Mutating a minibinder against an MmcQ/YjbR family DNA-binding protein

The target was an MmcQ/YjbR family DNA-binding protein from a Gemmatimonadota bacterium.

Target sequence: MPSFLLNGRFLARFRDNDTVLVLQLATISERDVLMELDPRAFFFTEHYRNYPAVLVRLAEVARPLLIDVVREAWRHVASLPPPRPRKKPARGRKRRERSRGPAAA

Starting binder sequence: QFSVEEISELFRRIMREEYGEEEAEEFQLVEMTPEEMKRLQRIQMDASGSSAEARRKAREYIQEIEERNRRQQ

This is the structural model for those sequences.
């Protein structure tokens, strides 16, 4: 069952014969909100108690809601510092070279 | 209900909608098996070398998986 990484970081994973999607969130509170919004579709297992991820029953979730949640998960993971995109988004704008830390202890 | 293929397409659509097709190349979305995910995690936690070395090994492994995935499609 596939897992998805975005820039080397966990984004999503399929479970239970591709019937459940595990999705990275920014906070556990976001998971709690989703579970209150639709407890048939959103849940967690003990493995994820202290990890900000939600499990989604794909047969139960409304399509527009899943799209929104996936988009927010994408935005969160994409915003995390390393690893950085290799390409510069804007040509005139130079960012520091890939992750070159000055403190090379 | 959503299939694996539909979720993959949803991710690609989000990349295009949020960042445009040109900037979507900055994001590397990689599909891997649970076993591959576990191995990646072990590579990242193996601190016998430096953090930078562990990250480089992890990148190489992710690239191998991505190349294999292209051949499946």
């Amino acid at each position: 069952m596939p897992s998805f990484l975005l820039n080397g970081r966990f984004l999503a994973r399929f479970r239970d014969n591709d019937t459940v999607l595990v999705l990275q969130l920014a906070t556990i509170s976001e998971r709690d909100v989703l579970m209150e919004l639709d407890p048939r579709a959103f849940f967690f297992t003990e493995h994820y108690r202290n990890y900000p991820a939600v499990l989604v029953r794909l047969a139960e979730v409304a399509r527009p809601l899943l799209i929104d949640v996936v988009r927010e998960a994408w935005r969160h993971v994409a915003s995390l510092p390393p690893p950085r995109p290799r390409k510069k988004p804007a040509r005139g704008r130079k960012r520091r070279e890939r992750s070159r830390g000055p403190a090379a202890a | 209900q959503f299939s694996v293929e539909e979720i993959s397409e949803l991710f690609r659509r989000i990349m295009r909608e949020e960042y445009g097709e040109e900037e979507a190349e900055e994001f590397q979305l990689v599909e891997m098996t649970p076993e591959e995910m576990k191995r990646l995690q072990r590579i990242q936690m193996d601190a016998s070398g430096s953090s930078a070395e562990a990250r480089r090994k992890a990148r190489e492994y992710i690239q191998e998986i991505e190349e294999r995935n292209r051949r499946q499609q």

All structures and binding changes described here came from computational prediction, and none was measured.

1. Met37→Phe, in the binder's third helix, was predicted to perform about as well as the parent sequence (the best design so far, here the starting one). The parent could not be placed reliably on the target, whereas in the variant Phe37 lay against the target's Leu5 and Phe10. These hydrophobic contacts brought no clear advantage, and Met37 stayed.

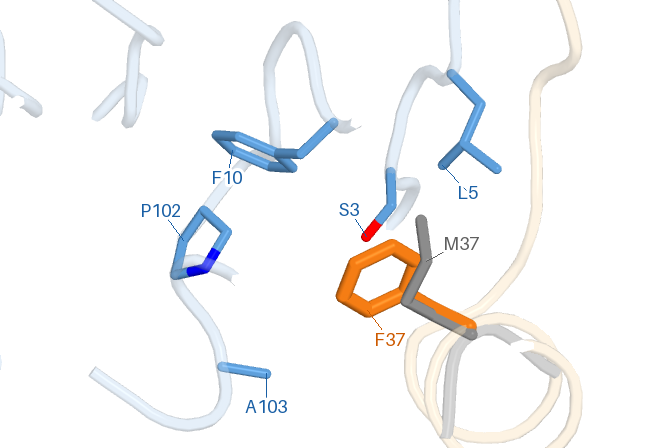
Met37→Phe near target Ser3, Leu5 and Phe10, with the old binder laid onto the new pose, the old side chain in gray, the new one in orange and target residues in blue. Dashes in these pictures mark polar contacts in a single prediction; only those that persist from model to model count as bonds in the text.

2. With Ile7→Asp, in the first helix, affinity for the target was expected to decrease. Neither parent nor variant settled into a dependable pose, so contacts could not explain the result. Trading a hydrophobic side chain for a charged one that forms helices poorly may have been costly. Ile7 was retained.

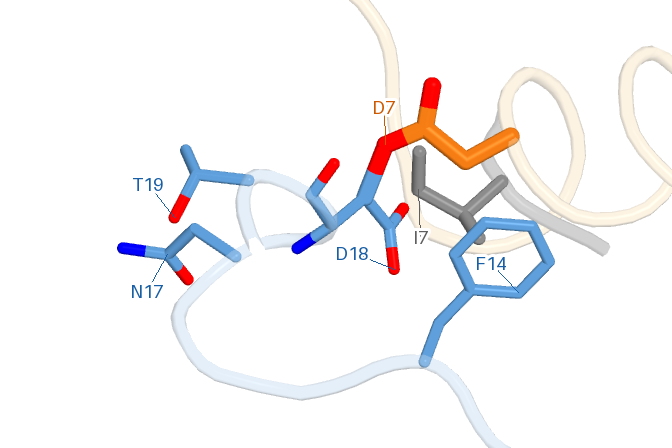
Ile7→Asp with target Phe14, Asn17, Asp18 and Thr19, the old binder laid onto the new pose.

3. Once Glu26→Gln was made in the second helix, the predicted interaction was strengthened. The binder now had a credible pose, in which Gln26 only grazed the target's Asn7. The mutation removed a negative charge with little change in size, but so faint a contact did not account for the gain. This variant became the parent sequence.

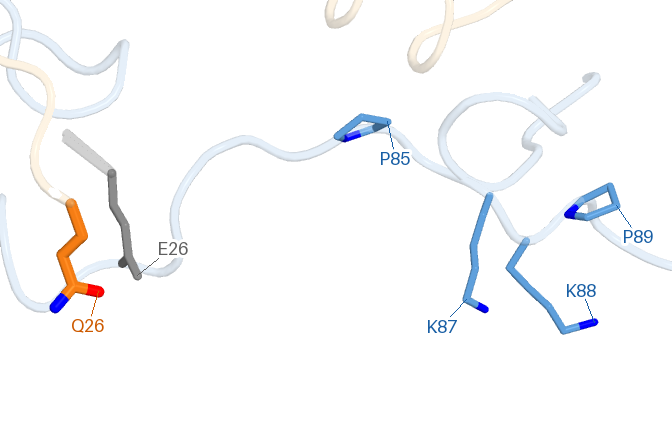
Glu26→Gln with target Pro85, Lys87, Lys88 and Pro89.

4. After Gln63→Glu was introduced in the fourth helix, the modelled interaction remained much as it was. Neither side chain made lasting contact with the target, which probably explained why the added charge mattered little, although the binder's pose did shift. The mutation was not kept.

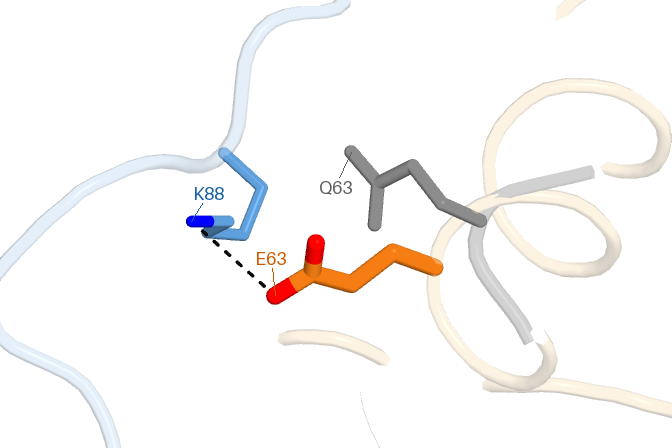
Gln63→Glu with target Lys88, the old binder laid onto the new pose.

5. The model indicated that Ala52→Ile, also in the fourth helix, left binding about the same. Neither alanine nor the bulkier isoleucine engaged the target consistently. Elsewhere, the binder's Gln1 lost touch with target Leu58 and Ala59 at no evident cost. Ala52 stayed.

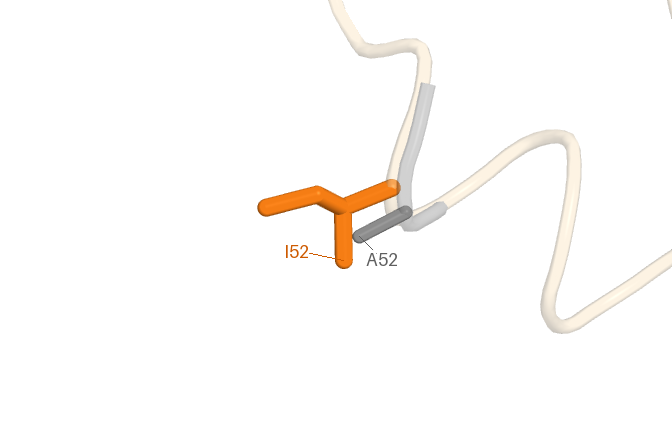
Ala52→Ile, with the old binder laid onto the new pose and no target residue close enough to draw.

6. In this binder, Gln1→Trp reduced predicted binding. The N-terminal glutamine had rested against Leu58 and Ala59 in a target loop, and with tryptophan there the binder's placement became uncertain. Since the previous variant had shed those contacts harmlessly, the trouble may have been accommodating a large indole ring. Gln1 was retained.

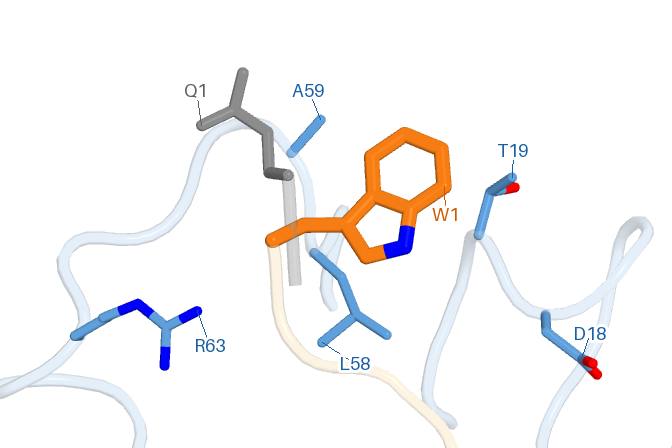
Gln1→Trp with target Asp18, Thr19, Leu58, Ala59 and Arg63.

7. Phe2→Arg, just before the first helix, was predicted to underperform the parent sequence. Phe2 had nestled against Arg63 and Leu66 on a target helix, while the variant had no trustworthy pose. Arginine plausibly gave up a hydrophobic contact and brought a positive charge close to another. Phe2 stayed.

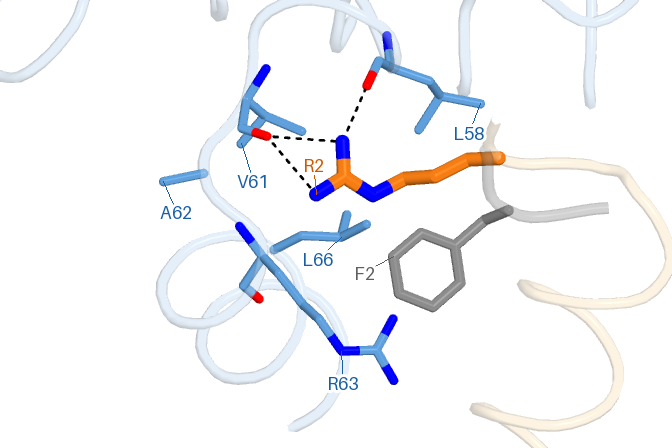
Phe2→Arg with target Leu58, Val61, Ala62, Arg63 and Leu66.

8. With Met15→Lys, in the first helix, affinity was expected to increase. Both side chains leaned on the target's Trp74, and elsewhere the binder's Phe27 lost contact with target Leu6. Lysine can lay its hydrocarbon stem along an indole ring while its charged tip stays hydrated or interacts with the ring face. That may have helped, though the contacts alone did not show it. The parent sequence now carried Gln26 and Lys15.

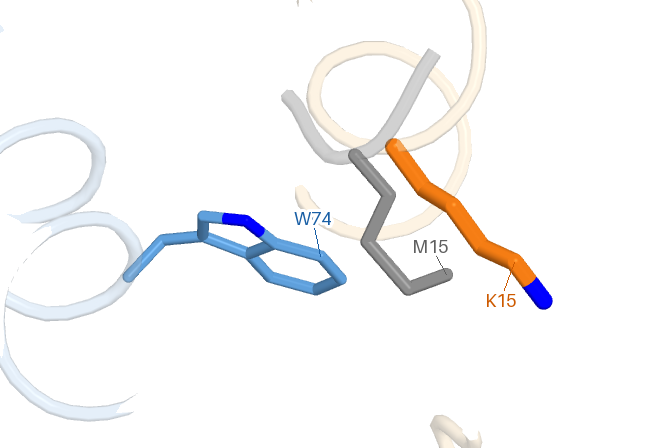
Met15→Lys with target Trp74.

9. Once Gln28→Ser was made, in the loop after the second helix, the predicted interaction was essentially preserved. Both residues hydrogen-bonded through their backbone to the target's Asn7, including backbone to backbone, which probably made the side chain unimportant. The binder's Phe27 regained contact with target Leu6, but with no clear benefit, and Gln28 remained.

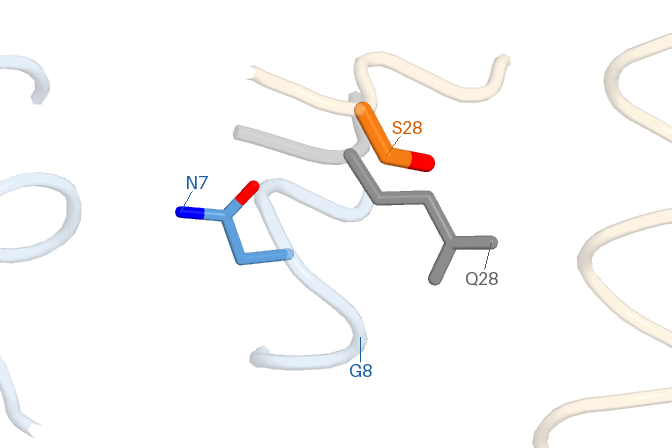
Gln28→Ser with target Asn7 and Gly8.

10. When Glu18→Ile was introduced, late in the first helix, the modelled interaction weakened. Glu18 had lain against the target's Arg71 and formed salt bridges with Arg71 and Arg75, which sit a turn apart on one helix. Isoleucine still touched Arg71 but could pair with neither charge, the likely reason for the decline. Glu18 was kept.

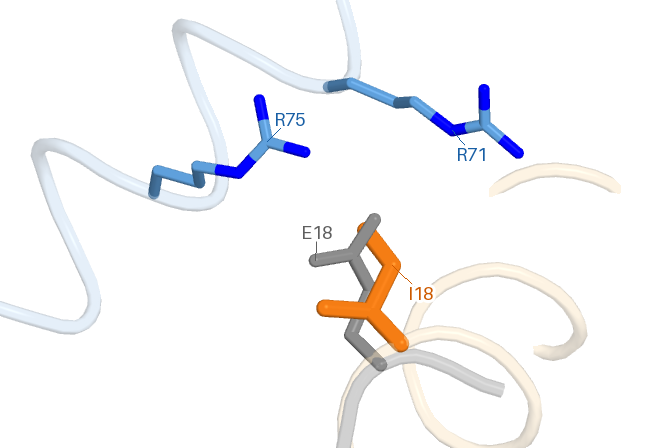
Glu18→Ile with target Arg71 and Arg75.

11. According to the model, Ile14→Lys, in the first helix, greatly weakened the interface. Ile14 had fitted against target Val70, Arg71 and Trp74, of which lysine reached only Trp74. The pose shifted, and the binder lost its Val4 contact with target Pro2, its Leu10 contact with Val70 and its Glu18 salt bridge with Arg71. New contacts from binder Phe27 to target Phe4, and from Leu29 to Pro2 and Phe4, did not compensate. A positive charge in this hydrophobic spot beside Arg71 probably displaced the helix. Ile14 stayed.

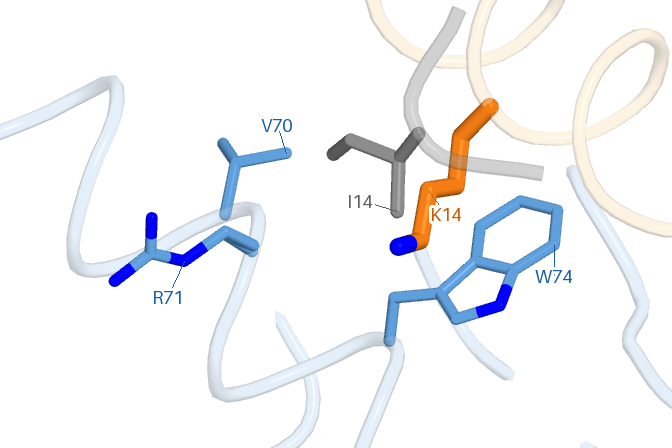
Ile14→Lys with target Val70, Arg71 and Trp74.

12. In this binder, Phe11→Met, midway along the first helix, lowered predicted binding. Phe11 had occupied a pocket formed by Phe4, Leu11 and Ala12 from the target's strands and Val70 and Trp74 from its helix. Methionine kept all of these except Ala12, and the binder's Ile7 gained contact with target Phe4. Although hydrophobic, the thinner, flexible chain seemed to fill the pocket less well than a ring. Phe11 was retained.

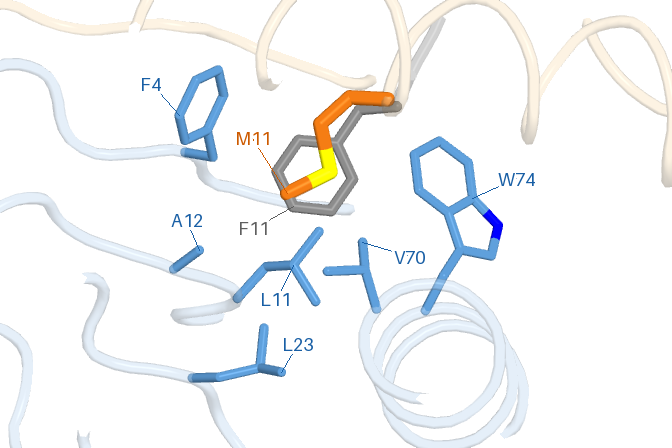
Phe11→Met with target Phe4, Leu11, Ala12, Leu23, Val70 and Trp74.

13. Phe27→Leu, in the loop after the second helix, was predicted to outperform the parent sequence by a wide margin. Phe27 had rested on Trp74 and Ala78 of the target helix, whereas Leu27 sat against Leu6 on a target strand. The binder's Ile7 also lost contact with target Leu21. Phenylalanine had reached Leu6 in the Gln28→Ser variant without clear benefit, so the gain perhaps came from a better fit of the smaller side chain more than from that contact itself. Leu27 joined Gln26 and Lys15 in the parent sequence.

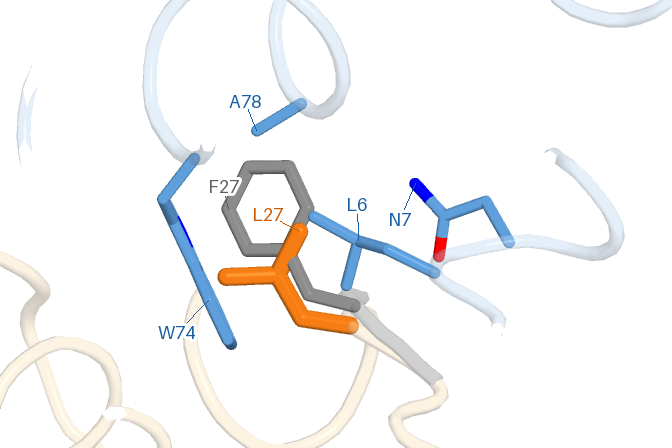
Phe27→Leu with target Leu6, Asn7, Trp74 and Ala78.

14. With Glu23→Pro, in the second helix, affinity was expected to fall sharply. Glu23 had made no persistent contact with the target, yet the variant could no longer be positioned with confidence. Proline lacks the backbone NH that helical hydrogen bonding needs, so it probably distorted this helix and misplaced the neighbouring interface loops. Glu23 stayed.

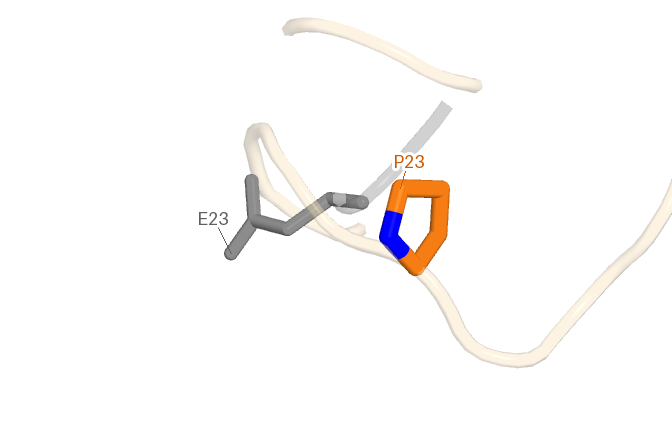
Glu23→Pro, with the variant laid onto the earlier design's pose and no target residue close enough to draw.

15. Once Phe11→His was made, the predicted interaction was undermined. Histidine still touched target Phe4, Leu11 and Trp74 and added a hydrogen bond to Trp74, but it lost Ala12 and Val70. The binder's Tyr19 meanwhile lost its own hydrogen bond to Trp74, and new contacts from Ile7 to target Phe4 and Leu21, and from Leu27 to Ala78, did not make up the difference. Together with the methionine result, this suggested that the pocket preferred a side chain both aromatic and hydrophobic. Phe11 remained.

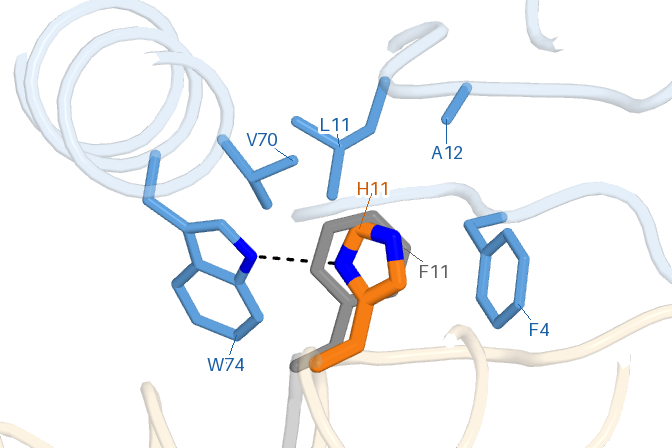
Phe11→His with target Phe4, Leu11, Ala12, Val70 and Trp74.

16. After Tyr19→Val was introduced, in the loop following the first helix, the modelled interaction weakened severely. Tyr19 had both leaned on and hydrogen-bonded to the target's Trp74. Valine, short and without a hydroxyl, held no regular contact, and the binder's Phe11 lost Trp74 too. The binder gained a salt bridge from Glu17 to target Arg71, and contacts from Glu18 to Arg75 and Ile7 to Leu21, but these apparently could not replace the hold on the tryptophan. Tyr19 was kept.

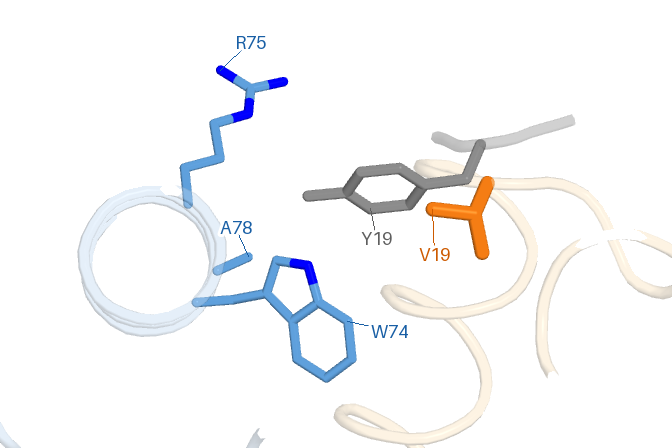
Tyr19→Val with target Trp74, Arg75 and Ala78.

17. The model indicated that Gln26→Glu, which restored the starting residue, left binding about unchanged. Either side chain just brushed the target's Asn7. The earlier advantage of glutamine therefore seemed to depend on the surrounding sequence, and it was no longer evident with Lys15 and Leu27 present. Gln26 stayed.

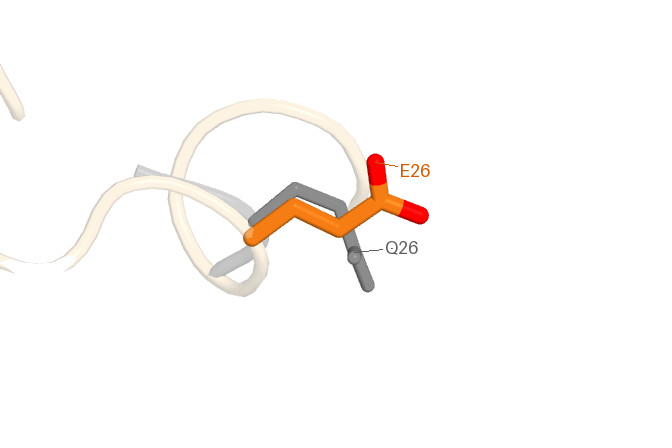
Gln26→Glu, with no target residue close enough to draw.

The best design overall carried Met15→Lys, Glu26→Gln and Phe27→Leu. It was predicted to bind far better than the starting sequence, with a confidently modelled interface.

Final binder sequence: QFSVEEISELFRRIKREEYGEEEAEQLQLVEMTPEEMKRLQRIQMDASGSSAEARRKAREYIQEIEERNRRQQ

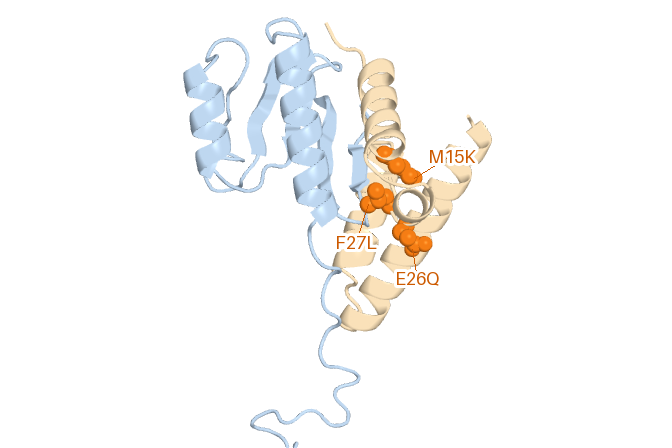
The whole final complex, with the target in pale blue, the binder in pale orange and the side chains that differ from the start as orange spheres.

For this target, the predictions favored a binder helix laid across the hydrophobic surface around target Val70 and Trp74. Binder position 11 did best with phenylalanine filling the pocket between the target's strands and helix, and position 14 with hydrophobic isoleucine. Lys15 and Tyr19 also attended target Trp74, the tyrosine supplying both a ring and a hydrogen bond. Position 18 favored an acid facing target Arg71 and Arg75, and position 2 favored phenylalanine over arginine beside target Arg63 and Leu66.

The other part of the modelled interface ran along the target's N-terminal strand. There the predictions strongly favored leucine over phenylalanine at binder position 27, against target Leu6. Binder Gln28, Val30 and Met32 made backbone hydrogen bonds to target Asn7, Leu5 and Ser3, respectively, although of these only position 28 was varied. The substitutions tried at binder positions 28, 37, 52 and 63 made little predicted difference, as did the choice of glutamine or glutamate at 26 in the final sequence.

The predictions argued against charged residues at the binder's hydrophobic positions 2, 7 and 14, tryptophan at 1, methionine or histidine at 11, and proline at 23. They also disfavored trading Glu18 or Tyr19 for a branched hydrophobic side chain, which gave up the polar bonds to the target's arginines or its tryptophan.